The target was a winged helix-turn-helix transcriptional regulator from Actinomycetes, possibly a single domain of it: MDAQALSARLAAIASPQRMRILSMLAGEALHVSELARRVQMSRALLYMHLQRLEEAGYVTGRLELSNDGKALKYFEIVPFDLTIDLATIVAAVRRSEDQQHSEEVQRSEESG

The starting binder was a nanobody, numbered here sequentially along its chain: EVQLVESGGGLVQAGGSLRLSCVASGISIDGKHLAWYRQPPGNERDWVATIGTFSTFEADSVKGRFTVSRDNAKNTLYLQMNSLEPEDTATYYCWDPSDKIWGQGTLVTVSS

Modelled complex:
């Protein structure tokens, strides 16, 4: 994971509110109305947070049928194990530098 | 009292298969997120696979070889392990993140 990708992944969970959402999803998927009740948010605010988490790969949404046949929007956690230390950051920066160098070489060869 | 008890470990030749079981008591596993971890000798526990409410997830190192499943009637989580390699040698644990409960583990030894 390069530095840009790592930064985006960390930014998505740099929120106590989003950490609470992930905590509520740790044991089972929940439909959006129940999740909103548990975290005490409006549905609009909750969807904004869920979108950020989904874009970063921490949750996935899906429609499932209820017992009465209505479609309900559920969110399910995507398992993750993220360790942040200096070595991880140095490696991520190195991968970004290697990618930048490869792109510069490719452009030189095409123009040259 | 919530308990998870693993079984099915043993000695197997490389390329072989085993199925591990994790029997839960004191809770229903229906819809719960449950995971398999493994601890190779002298190393930390590593995530292997998770069964979620709707989806399953596998670590890249075991994807295509290991399948996680559950049987709600038997209240049992399974890990089907195929194409076993010596690097799969470890003690395998089941994990319930919502109750914060580990099983006692079952040893898998893969010989070349």
């Amino acid at each position: 994971m390069d530095a840009q990708a790592l930064s985006a992944r960390l930014a998505a969970i740099a929120s106590p509110q989003r950490m609470r959402i992930l905590s509520m999803l740790a044991g089972e998927a929940l439909h959006v109305s129940e999740l909103a009740r548990r975290v005490q948010m409006s549905r609009a605010l909750l969807y904004m947070h869920l979108q950020r988490l989904e874009e970063a790969g921490y949750v996935t949404g899906r429609l499932e049928l209820s017992n009465d046949g209505k479609a309900l929007k559920y969110f399910e956690i995507v398992p993750f194990d993220l360790t942040i230390d200096l070595a991880t950051i140095v490696a991520a920066v190195r991968r970004s530098e290697d990618q930048q160098h490869s792109e510069e070489v490719q452009r030189s060869e095409e123009s040259g | 009292e919530v308990q998870l008890v693993e079984s099915g470990g043993g000695l197997v030749q490389a390329g072989g298969s085993l199925r591990l079981s994790c029997v839960a008591s004191g809770i229903s596993i229906d819809g719960k997120h449950l995971a398999w971890y493994r601890q190779p000798p002298g190393n930390e526990r590593d995530w292997v696979a998770t069964i979620g409410t709707f989806s399953t997830f596998e670590a890249d190192s075991v994807k295509g070889r290991f399948t996680v499943s559950r049987d709600n009637a038997k209240n049992t989580l399974y890990l089907q392990m195929n194409s076993l390699e010596p690097e799969d040698t470890a003690t395998y644990y089941c994990w319930d993140p919502s109750d914060k409960i580990w099983g006692q583990g079952t040893l898998v030894t893969v010989s070349s």

The site ran from the target's helical A26 through the G27–A29 loop, across strands bearing R62, E64, Y74 and E76, to a loop containing V78 and P79. The binder met it with H33 in CDR1, W47 in the framework, and much of CDR2. All structures and binding effects here were computed, and none was measured in a laboratory.

## Variant 1: G31H and F54I

G31H in CDR1 with F54I in CDR2 gave a large predicted loss. The binder's G31 had only grazed the target, whereas F54 had lain against target A29, R62, E64, Y74 and E76. Isoleucine may have covered that broad surface poorly, but the model found no reliable placement for the variant.

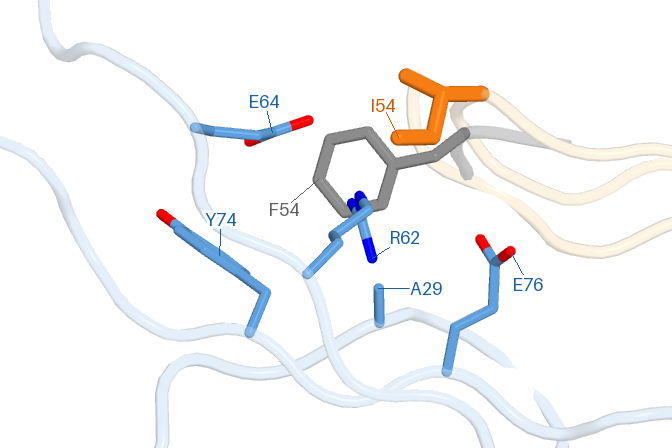
F54I beside target A29, R62, E64, Y74 and E76, with the old side chain gray, the new one orange and target residues blue. Throughout, dashed lines are the polar contacts of just the one model drawn; the text follows the consensus of the predictions, so the two can differ.

## Variant 2: F54W, S55N and F57V

The CDR2 replacements F54W, S55N and F57V were strongly disfavored by the calculation. They enlarged the ring at 54, altered a serine hydrogen-bonded to target E76, and shrank the side chain resting on target V78 and P79. With the binding geometry uncertain, none could be singled out.

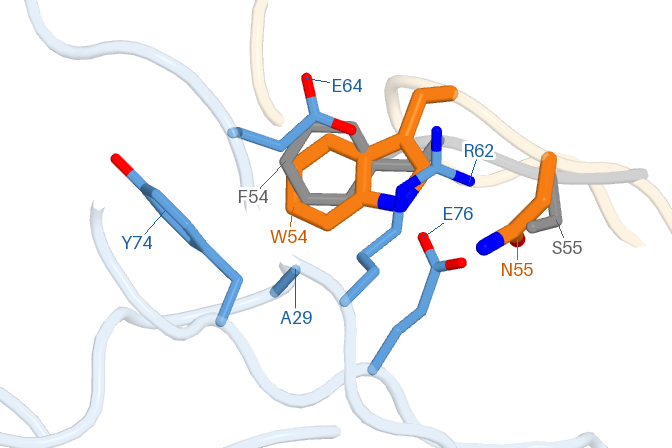
F54W and S55N, overlaid on the earlier pose, near target R62, E64, Y74 and E76.

## Variant 3: T53H and F54R

With T53H and F54R, the nanobody was far less likely to bind, by the model. Its T53 had hydrogen-bonded to the backbone of target A29, a short reach that a bulky histidine might not reproduce. No dependable complex emerged to check this.

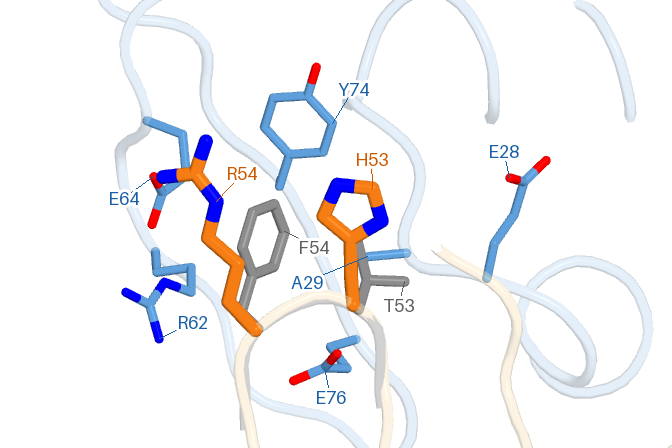
T53H and F54R, overlaid on the earlier pose, near target A29, R62, E64 and E76.

## Variant 4: G31S and F54Q

Pairing G31S with F54Q was expected to reduce affinity sharply. Serine was a modest addition at the interface's edge, so suspicion fell on trading a flat ring for a flexible amide, although the pose was unresolved.

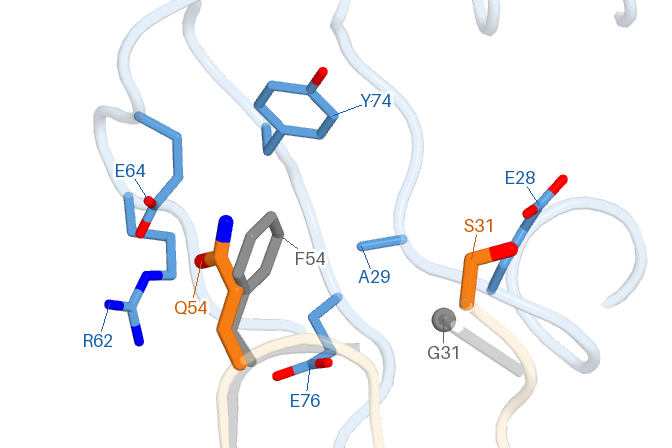
G31S and F54Q, overlaid on the earlier pose, near target E28, R62, E64 and Y74.

## Variant 5: G31E and F54K

G31E and F54K brought a large predicted loss. Glutamate might have been repelled by target E28, and lysine offered no ring for packing. Without a credible pose, both explanations remained inferences.

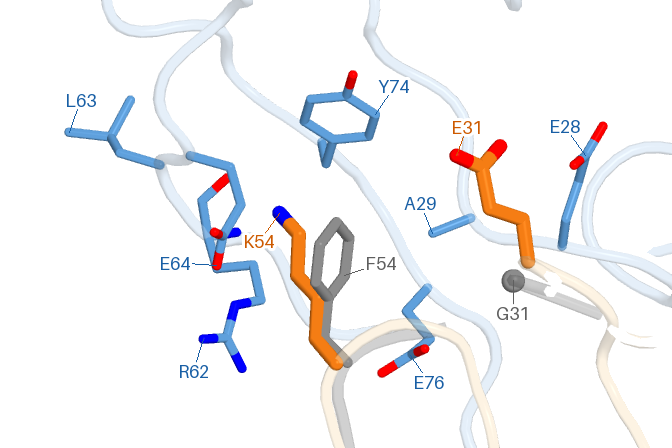
G31E and F54K, overlaid on the earlier pose, near target E28, R62, E64 and Y74.

## Variant 6: F57Y and D99N

F57Y in CDR2 with D99N in CDR3 gave a predicted gain and became the working design. Tyrosine kept the ring against target V78 and P79, and added packing and a hydrogen bond with E76, whose carboxylate suits a hydroxyl donor. The side chains of binder H33 and S55 gave up their bonds to E76, while K32 gained a salt bridge to target E28 and P97 settled against target A26. Position 99 made no lasting contact, though removing its negative charge may have helped near this acidic site.

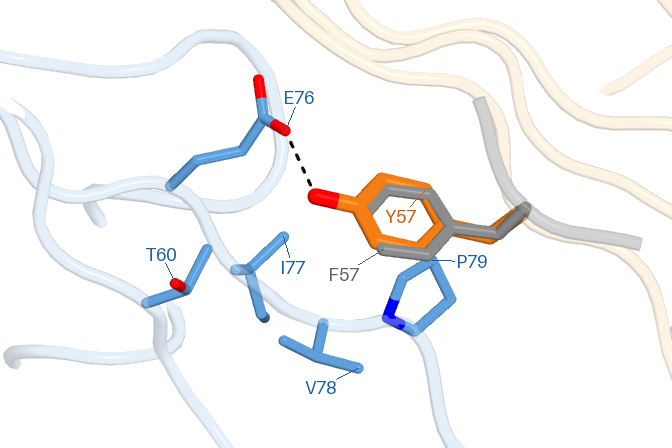
F57Y beside target E76, V78 and P79.

## Variant 7: T53N, F54K and Y57H

The calculation heavily disfavored T53N, F54K and Y57H together. The binder's contacts with target A29, the strand surface and V78–P79 were all put at risk at once, and no trustworthy pose remained to separate the effects.

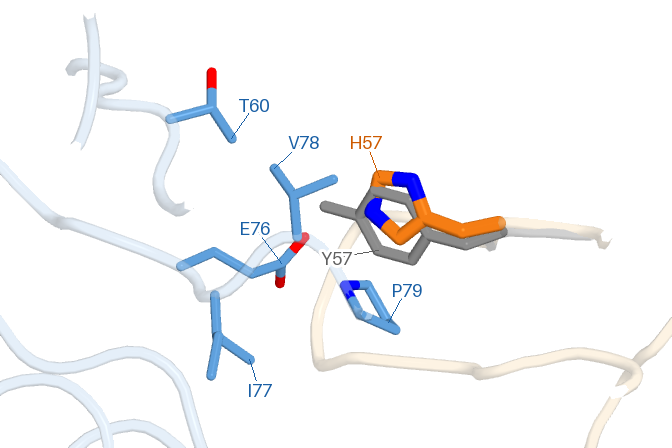
Y57H, overlaid on the earlier pose, near target E76, V78 and P79.

## Variant 8: G52R, Y57H and S98K

G52R, Y57H and S98K left binding much less likely, by the model. Binder G52 had sat just beside target E76, and S98 beside G27. Positive charge might seem suited to this site, but arginine may have lacked room, and histidine lacked tyrosine's reach. The complex could not be placed with confidence.

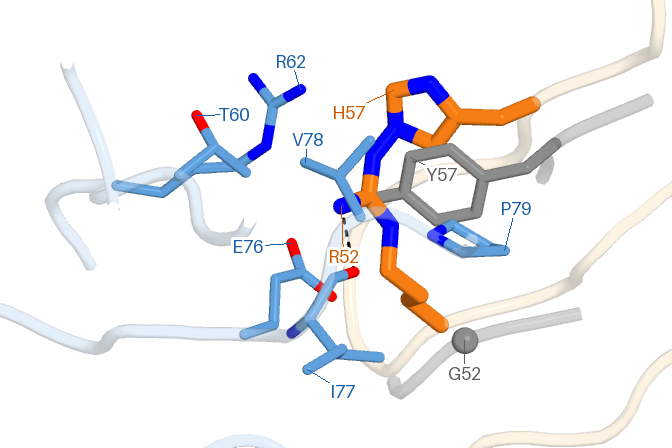
G52R and Y57H near target R62, E76, V78 and P79.

## Variant 9: P97G and K100N

The CDR3 pair P97G and K100N was expected to enhance affinity and was carried forward. Glycine surrendered proline's packing on target A26, but binder S98 gained a hydrogen bond to the backbone of target G27, perhaps because the loop was freer. Binder W47 also picked up packing and a backbone hydrogen bond with target D81. Position 100 had no stable contact before or after.

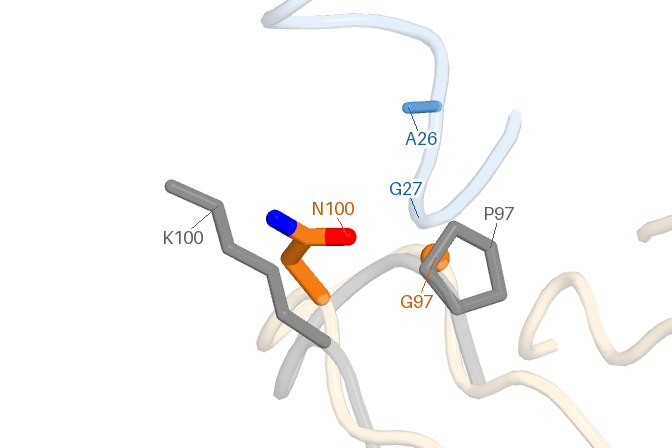
P97G and K100N, with target A26 and G27.

## Variant 10: G31K, H33L and S98F

A predicted loss followed G31K, H33L and S98F. Binder K31 hardly engaged the target. L33 kept the backbone bond to target G27 and packed on A26 and I77, but lost histidine's bond to the A29 backbone. F98 rested on G27 without serine's hydrogen bond. Exposed backbone in this target loop probably suited polar partners better.

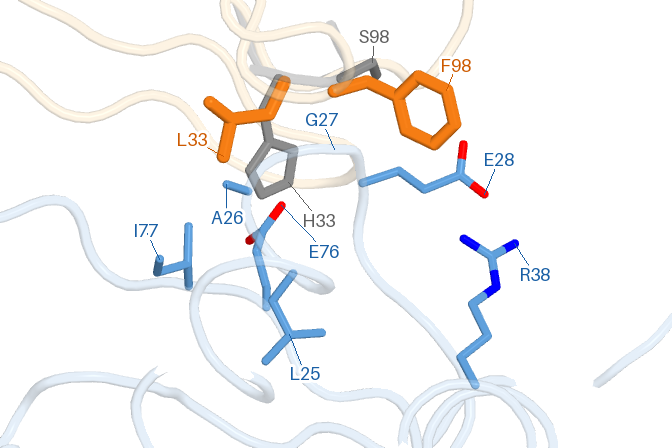
H33L and S98F near target A26, G27, E28 and I77.

## Variant 11: T53V and S98K

T53V with S98K was strongly disfavored by the calculation. Valine matched threonine's shape but had no hydroxyl for the backbone of target A29, and binder H33 lost its bond there too. K98 traded the G27 hydrogen bond for a salt bridge with target E28, while binder K32 lost its own. The new ion pair thus seemed merely to replace an existing one.

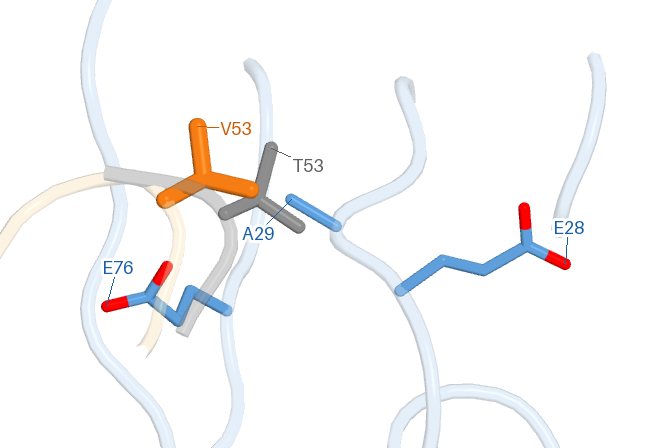
T53V beside target E28, A29 and E76.

## Variant 12: H33Y and F54I

Introducing H33Y and F54I was expected to reduce affinity greatly. Tyrosine may have crowded the target loop around G27, while isoleucine again removed the ring at 54. The pose was too uncertain to say more.

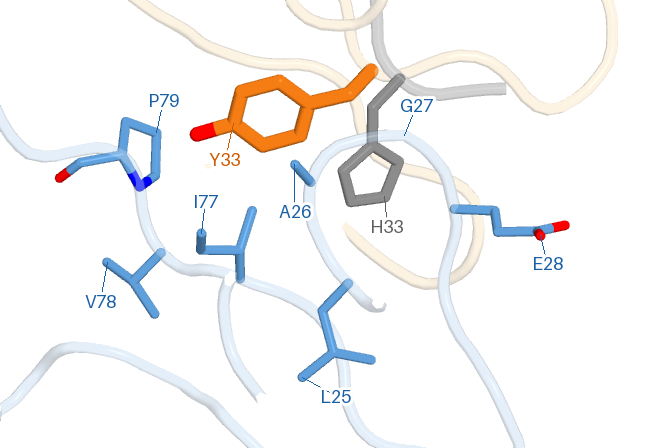
H33Y near target A26, G27, E28 and I77.

## Variant 13: G52N and G97Y

G52N and G97Y produced a large predicted loss. Binder N52 packed on target E76 and hydrogen-bonded to the I77 backbone, Y97 only brushed target A26, and H33 moved its hydrogen bond from target A29 to A26. These contacts did not explain the drop, though replacing glycines may have strained the loops.

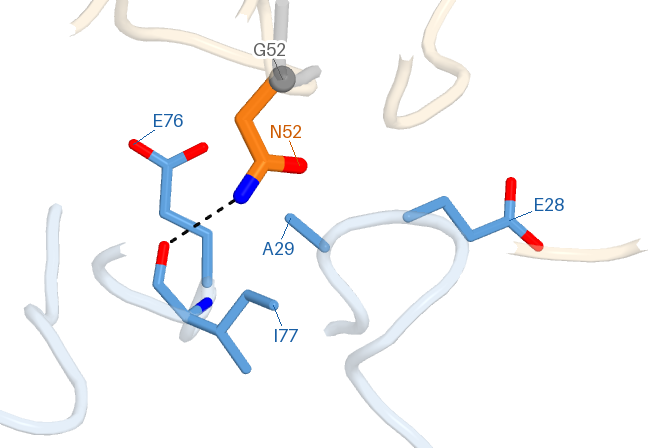
G52N near target A29, E76 and I77.

## Variant 14: T50S, G52A and E58Y

With T50S, G52A and E58Y in CDR2, the nanobody was more likely to bind, by the model, and this became the working design. Binder S50 stayed against target P79, and A52's methyl packed on E76, where glycine had scarcely reached. Binder H33 left target E28, A29 and E76 to hydrogen-bond with the A26 backbone and pack on I77 and P79, possibly using room freed at 50. Y58 made no persistent contact, but removed another negative charge. The credit could not be divided.

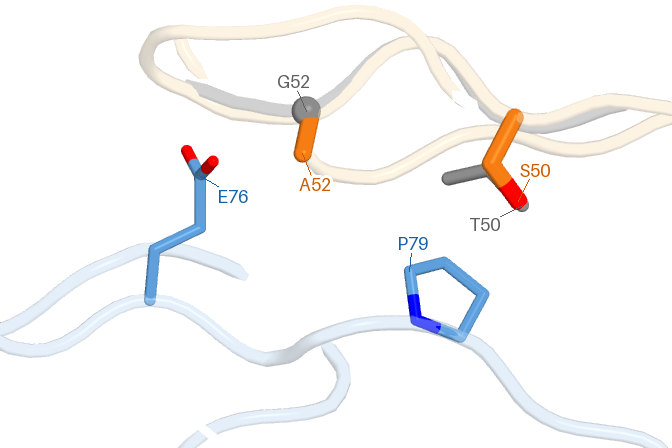
T50S and G52A beside target E76 and P79.

## Variant 15: K32L and G97Y

K32L in CDR1 with G97Y was heavily disfavored by the calculation. Leucine could not keep the salt bridge to target E28. Binder Y97 packed on target A26, but W47 lost its hold on target D81. Even relief of the like-charge approach between binder D46 and D81 apparently did not compensate.

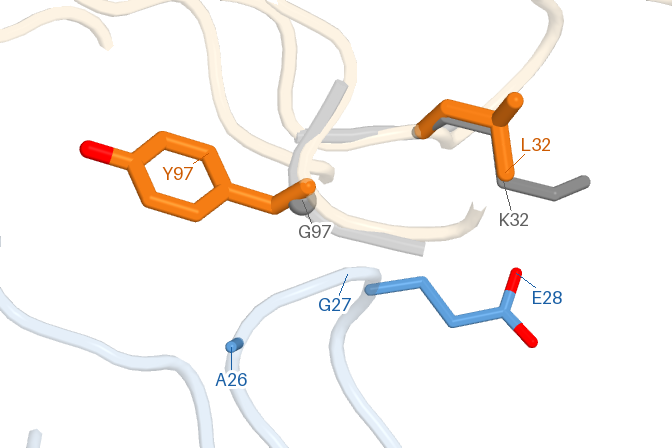
K32L and G97Y near target A26, G27 and E28.

## Variant 16: F54H and Y57E

For F54H and Y57E, the predicted loss was large. Histidine offered a smaller, more polar ring, and glutamate put a negative charge where tyrosine had bonded to target E76. Repulsion was plausible, but no convincing pose was found.

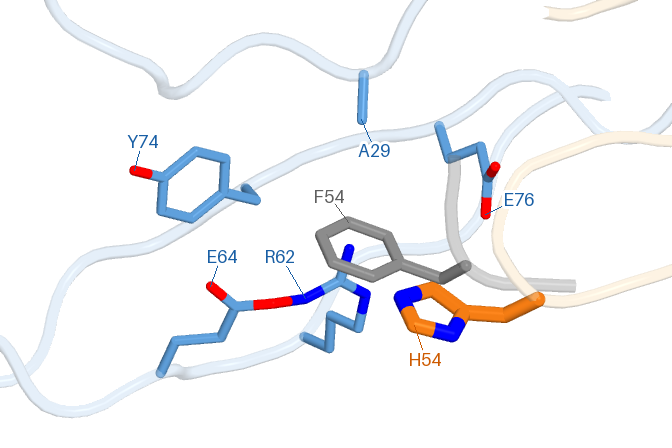
F54H near target A29, R62, E64, Y74 and E76.

## Variant 17: F54Y and G97S

F54Y with G97S was expected to reduce affinity substantially. Binder Y54 kept most of phenylalanine's contacts but lost target Y74. S97 hydrogen-bonded to the backbone of target A26, yet binder K32, H33 and Y57 each lost some packing. Either small addition may have disturbed a close fit.

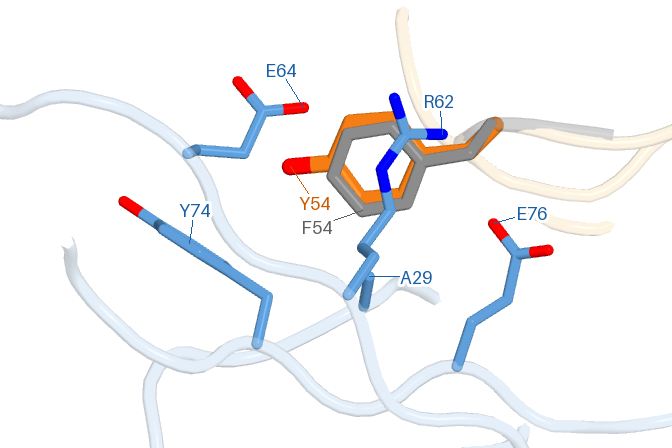
F54Y beside target A29, R62, E64, Y74 and E76.

## Variant 18: S50F and F54R

The calculation disfavored S50F with F54R. Binder F50 packed on target I77 and P79, apparently displacing H33, which turned toward target L25, E28 and E76. R54 formed a salt bridge with target E64, but lay close to the like-charged R62 and lost the contacts with A29, Y74 and E76.

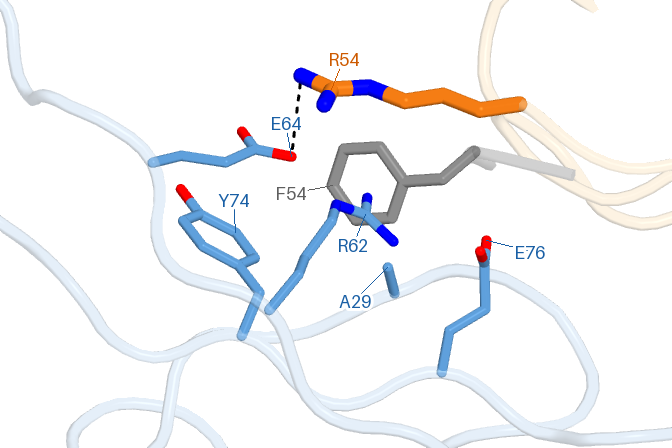
F54R near target A29, R62, E64, Y74 and E76.

## The final design and what the site favored

Variant 14 was the best overall, with a confidently modelled interface and a large predicted gain over the start. It carried T50S, G52A, F57Y, E58Y, P97G, D99N and K100N: EVQLVESGGGLVQAGGSLRLSCVASGISIDGKHLAWYRQPPGNERDWVASIATFSTYYADSVKGRFTVSRDNAKNTLYLQMNSLEPEDTATYYCWDGSNNIWGQGTLVTVSS

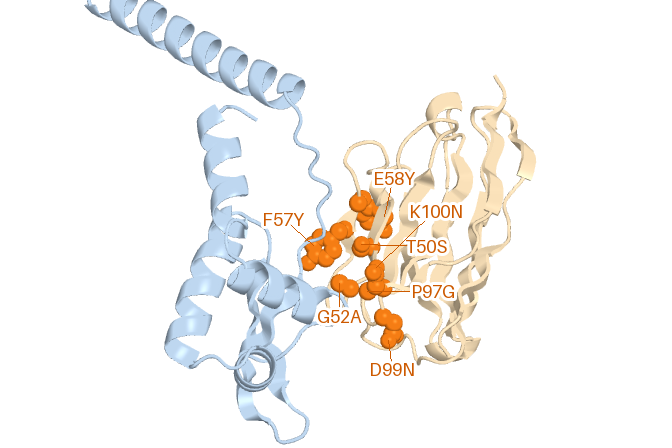
The whole final complex, with the target pale blue, the binder pale orange and side chains that differ from the start as orange spheres.

Because replacements always came in groups, the lessons for single positions were inferences. The predictions favored phenylalanine at binder 54, spread across target A29, R62, E64, Y74 and E76, and tyrosine at 57, bonding to E76 while covering V78 and P79. They favored polar side chains facing the target's backbone: H33 at A26, T53 at A29 and S98 at G27. Binder K32 supplied the charge for target E28, S55 hydrogen-bonded to R62 and E76, and W47 packed on P79 and D81.

Around those positions, the predictions favored small residues: serine at 50, alanine at 52 and glycine at 97. They argued against replacing F54, even with another aromatic, against bulk at those small positions, and against trading backbone hydrogen bonds for hydrophobic contact or a new salt bridge.